User: How can a nanobody grip a surface where hydrophobic side chains lie among charged groups and exposed backbone? My target is 3-hydroxyisobutyrate dehydrogenase, a Rossmann-fold oxidoreductase from Enterobacteriaceae.

Target: MATIAFLGLGQMGSPMANNLLQKGHSLQVFDVNTQAVDALVTQGATAAQTPAEAAASAEFIITMLPNGDIVRQVLLGEKGVCETVSSDALVIDMSDYSSLTDRCINTGITRKGINMMDAPWAERQ

Starting nanobody: EVQLVESGGGLVQPGGSLTLSCAASGSISSFKFLAWYRQAPGKKRELVAGIILRDITIYMDSVKGRFTISRDNAKNSVYLQMNSLRAEDTAVYYCAAFRGRLRGASYWGQGTLVTVSS

Expert: It has to bury nonpolar surface without stranding polar groups. The structures and binding effects here are computed, not measured, and may be mistaken. Numbering is sequential along each chain, not by an antibody scheme. Each variant is compared with the template, the best design so far.

User: What do I52L and I58T do?

Expert: They are predicted to diminish binding. In the binder's CDR2, I52 rests on target F60 and I92, and I58 on target M16 and M94. The variant has no reliable pose, so disrupted hydrophobic packing is only an inference.

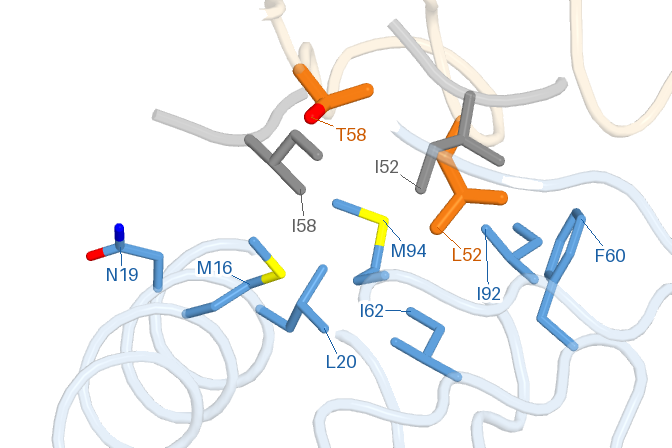
I52L and I58T near target M16, F60, I92 and M94, with old side chains gray, new ones orange and target residues blue. The close-ups each come from a single predicted structure, whose polar contacts are dashed; the text counts only contacts that most of the models share.

User: And F33I with R54Y?

Expert: Predicted binding stays about level, and the template stands. The nanobody sits differently, with its residue 33 trading target M117 and A119 for F60. Binder Y54 grazes target M1 and H25, whereas arginine has no steady partner.

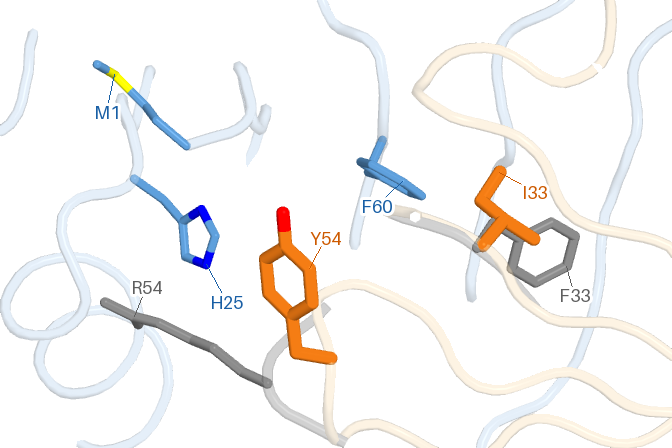
F33I and R54Y near target M1, H25 and F60, with the old binder overlaid on the new pose.

User: What about F98M and L102R?

Expert: This pair is predicted to boost binding and enters the template. Binder residue 98 loosens against target M117, and 102 loses a faint touch on target N115. Meanwhile binder R101 gains salt bridges to target D102 and D118, which may explain the benefit despite nearby positive target R124.

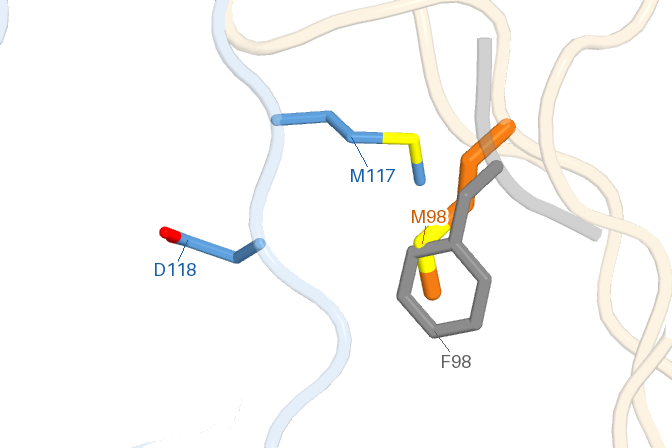
F98M beside target M117 and D118.

User: Y59M with G100R?

Expert: Binding is predicted to hold steady, so neither is kept. Binder residue 59 moves its glancing contact from target K23 to N19, while 100 skims target M116 and M117 as either glycine or arginine.

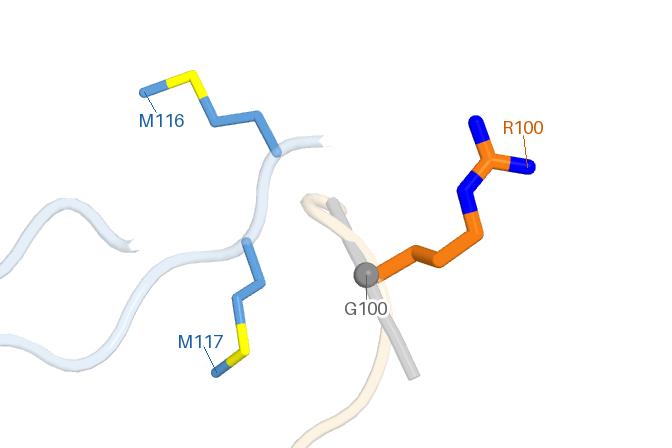
G100R beside target M116 and M117.

User: How about F33R and R101I?

Expert: Together they are predicted to diminish binding greatly. The mutations remove the ring lying on target M117 and A119 and the charge pairing with target D102 and D118. No dependable pose emerges, and either loss could be responsible.

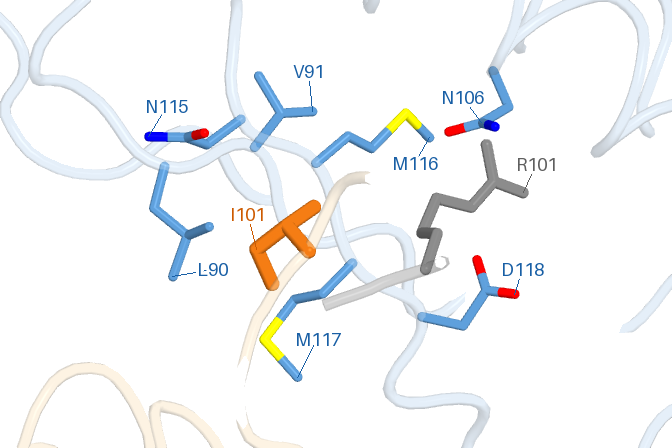
R101I overlaid on the template's pose, near target N106, M116 and D118.

User: R101M alone?

Expert: This is also predicted to diminish binding sharply, leaving the pose uncertain. Methionine is long and flexible but cannot form salt bridges with target D102 and D118, suggesting that arginine's charged tip matters.

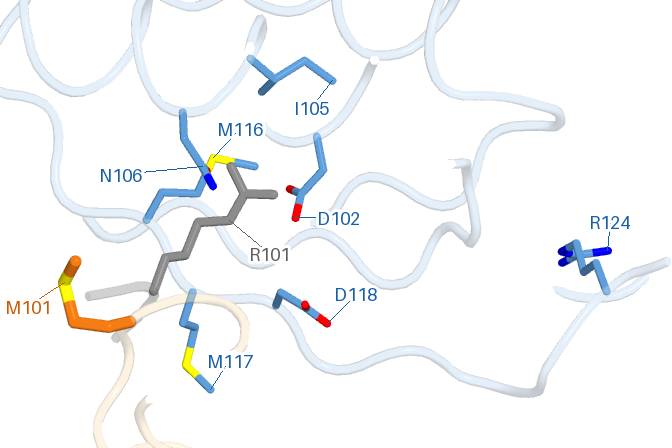
R101M near target D102, N106, D118 and R124.

User: What happens with I58L and G100L?

Expert: They are predicted to boost binding greatly, making this the template. Binder residue 58 extends its packing from target M94 to M16 and L20 as well. Binder L100 settles against target N115 and M116, where glycine offers little contact. Both plausibly bury more surface, though this variant cannot separate their contributions.

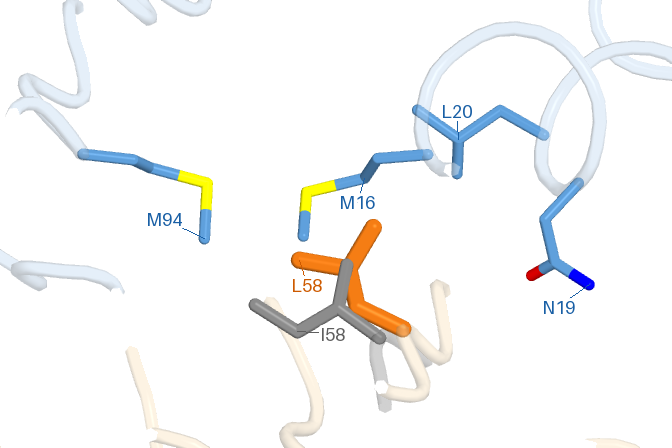
I58L among target M16, L20 and M94.

User: L100T with R101K?

Expert: The pair is predicted to diminish binding. Binder T100 keeps target M116 but loses N115. Binder K101 forms salt bridges with target D102 and D118, yet exchanges arginine's hydrogen bonds to target S99 and N106 for one to Y97. Charge alone may not suffice, although threonine could also explain the decline.

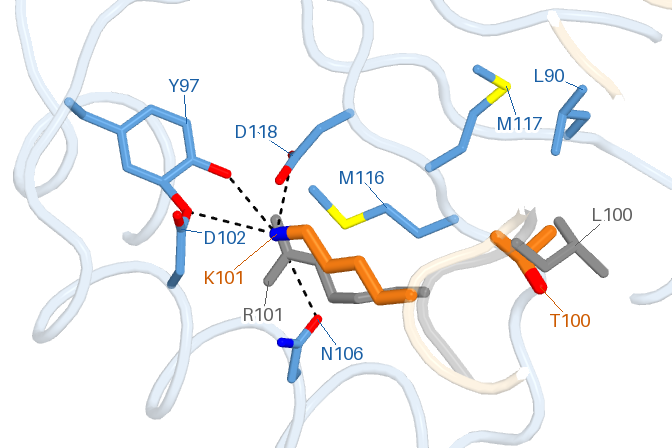
L100T and R101K near target Y97, D102, N106, M116 and D118.

User: What does I56T do?

Expert: It is predicted to diminish binding markedly. Binder residue 56 leaves target F60 to hydrogen-bond with target H25. The pose shifts, and binder Y37 loses its bond to the backbone of target P120. A polar contact seems a poor substitute for this hydrophobic fit.

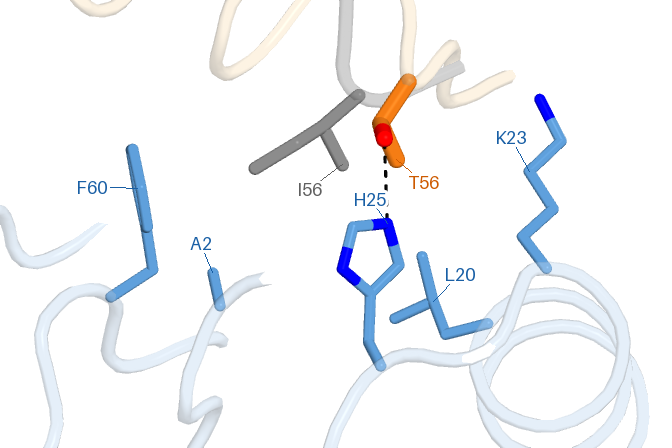
I56T near target H25 and F60.

User: And the reversion L100G?

Expert: Restoring glycine is predicted to diminish binding steeply. Packing against target N115 and M116 gives way to a light touch on M117. This isolates binder L100 as a contributor, probably through the surface it covers.

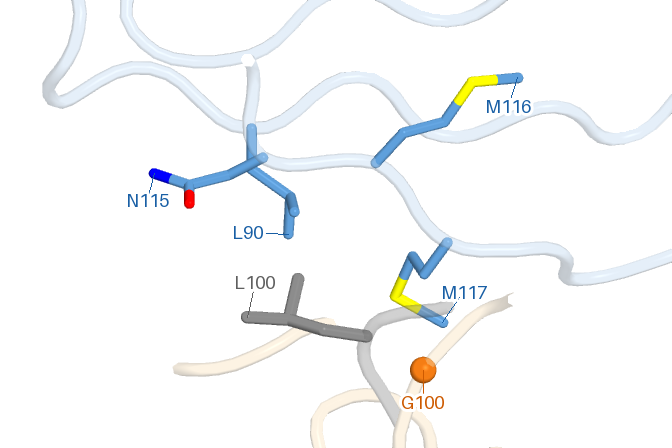
L100G beside target N115, M116 and M117.

User: I56W with L100K?

Expert: These are predicted to diminish binding substantially. Binder W56 retains target F60 and adds I4 and L20, but binder I52 and L58 lose their hold on target F60 and L20 respectively, perhaps through crowding. Binder K100 also abandons target N115 and M116 for L90, so the cause is ambiguous.

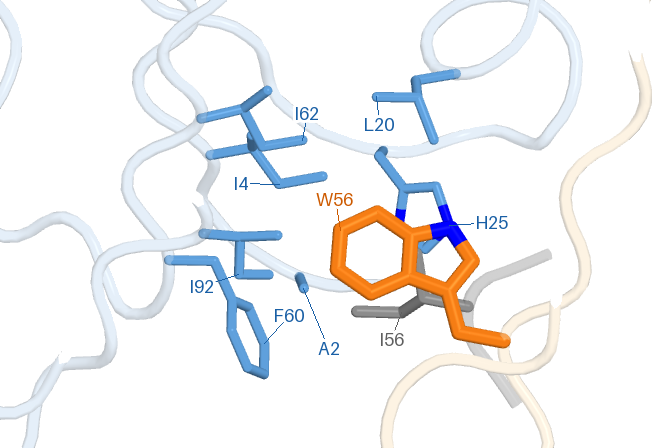
I56W among target I4, L20 and F60.

User: What of I56T plus R101I?

Expert: The combination is predicted to diminish binding severely. No trustworthy pose results, but the outcome fits the earlier single mutations at these positions, which face target F60 and D118.

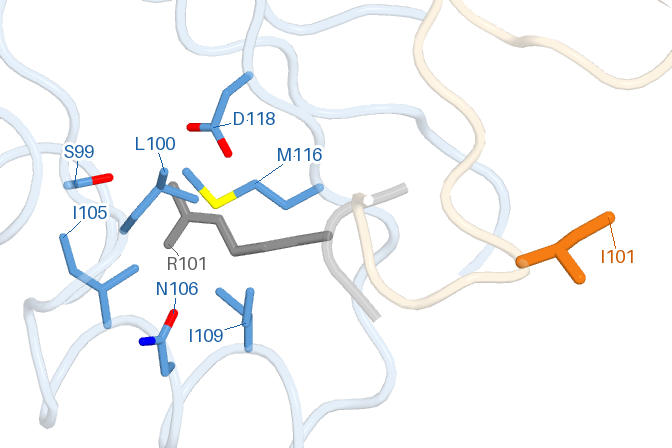
R101I superimposed on the template's pose, near target S99, N106, M116 and D118.

User: F33A?

Expert: Alanine is predicted to diminish binding greatly, with no clear pose. A methyl group presumably cannot cover target M117 and A119 as phenylalanine does. The earlier tolerance of isoleucine, alongside R54Y and in another pose, hints that hydrophobic bulk matters more than aromaticity.

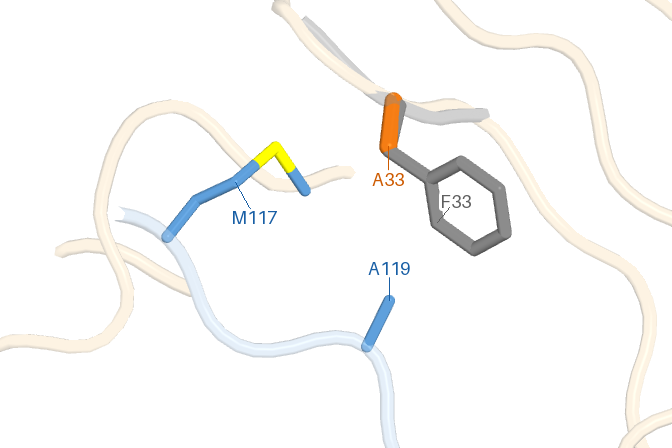
F33A placed on the template's pose, beside target M117 and A119.

User: How do K32Y and R99F fare?

Expert: They are predicted to diminish binding considerably. Binder residue 32 moves from target M117 to L90, while 99 only brushes target M117 before and after. These contacts do not explain so large a loss.

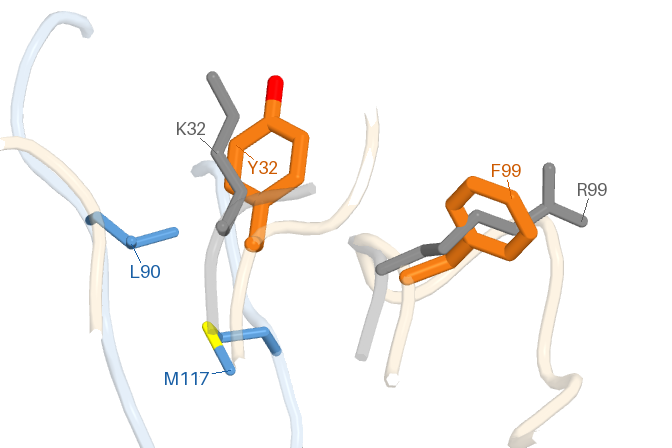
K32Y and R99F near target L90 and M117.

User: I56T with R102L?

Expert: This variant is predicted to diminish binding sharply. Binder residue 56 again swaps target F60 for H25 in a shifted pose. Binder 102 loses the hydrogen bond it makes to target N115 in this template and scarcely reaches I114. I56T alone could account for the drop.

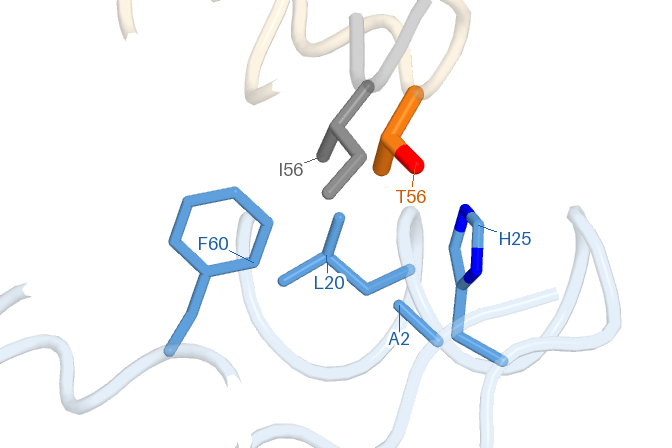
I56T near target A2, L20, H25 and F60.

User: And L53G?

Expert: It is predicted to boost binding and is carried forward. Binder residue 53 gives up target F60, yet binder I56 gains target A2 and I4, and binder F33 gains target I92. Removing the side chain may let neighboring residues settle closer.

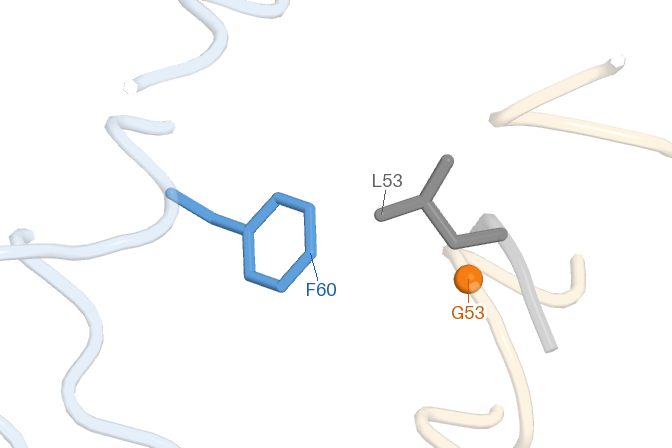
L53G beside target F60.

User: Which design comes out best overall?

Expert: The one carrying L53G, I58L, F98M, G100L and L102R. Together they are predicted to boost binding greatly over the start, with a confidently modelled interface.

Final nanobody: EVQLVESGGGLVQPGGSLTLSCAASGSISSFKFLAWYRQAPGKKRELVAGIIGRDITLYMDSVKGRFTISRDNAKNSVYLQMNSLRAEDTAVYYCAAMRLRRRGASYWGQGTLVTVSS

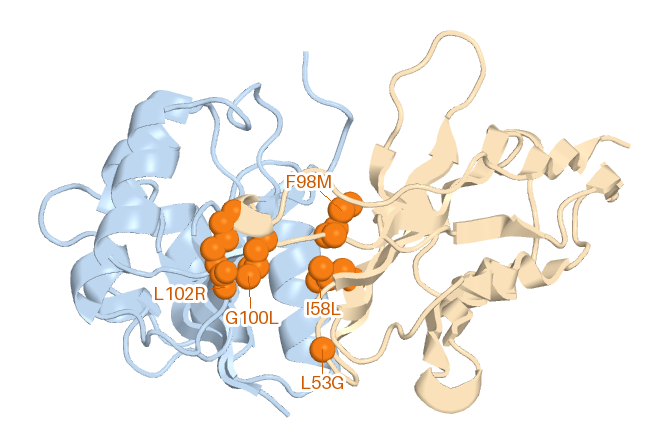
The final complex, with the target pale blue, the binder pale orange and mutated side chains as orange spheres.

User: What does this target want from a binder?

Expert: The predictions favor well-fitted hydrophobic side chains: binder F33 on target I92, M117 and A119, binder I52 and I56 around target F60, and binder L100 against target N115 and M116. Binder L58 covers target M16, L20 and M94, although neither it nor I52 is tested alone. Glycine is preferred to leucine at binder position 53.

For polar contacts, they favor arginine at binder 101, pairing with target D118 and hydrogen-bonding to target N106. The binder's framework residues Y37, R45 and L47, never mutated here, bond to the backbone of target P120, E123 and W121.

The predictions argue against removing the charge at binder 101, shrinking 33 to alanine or 100 to glycine, and putting threonine at 56.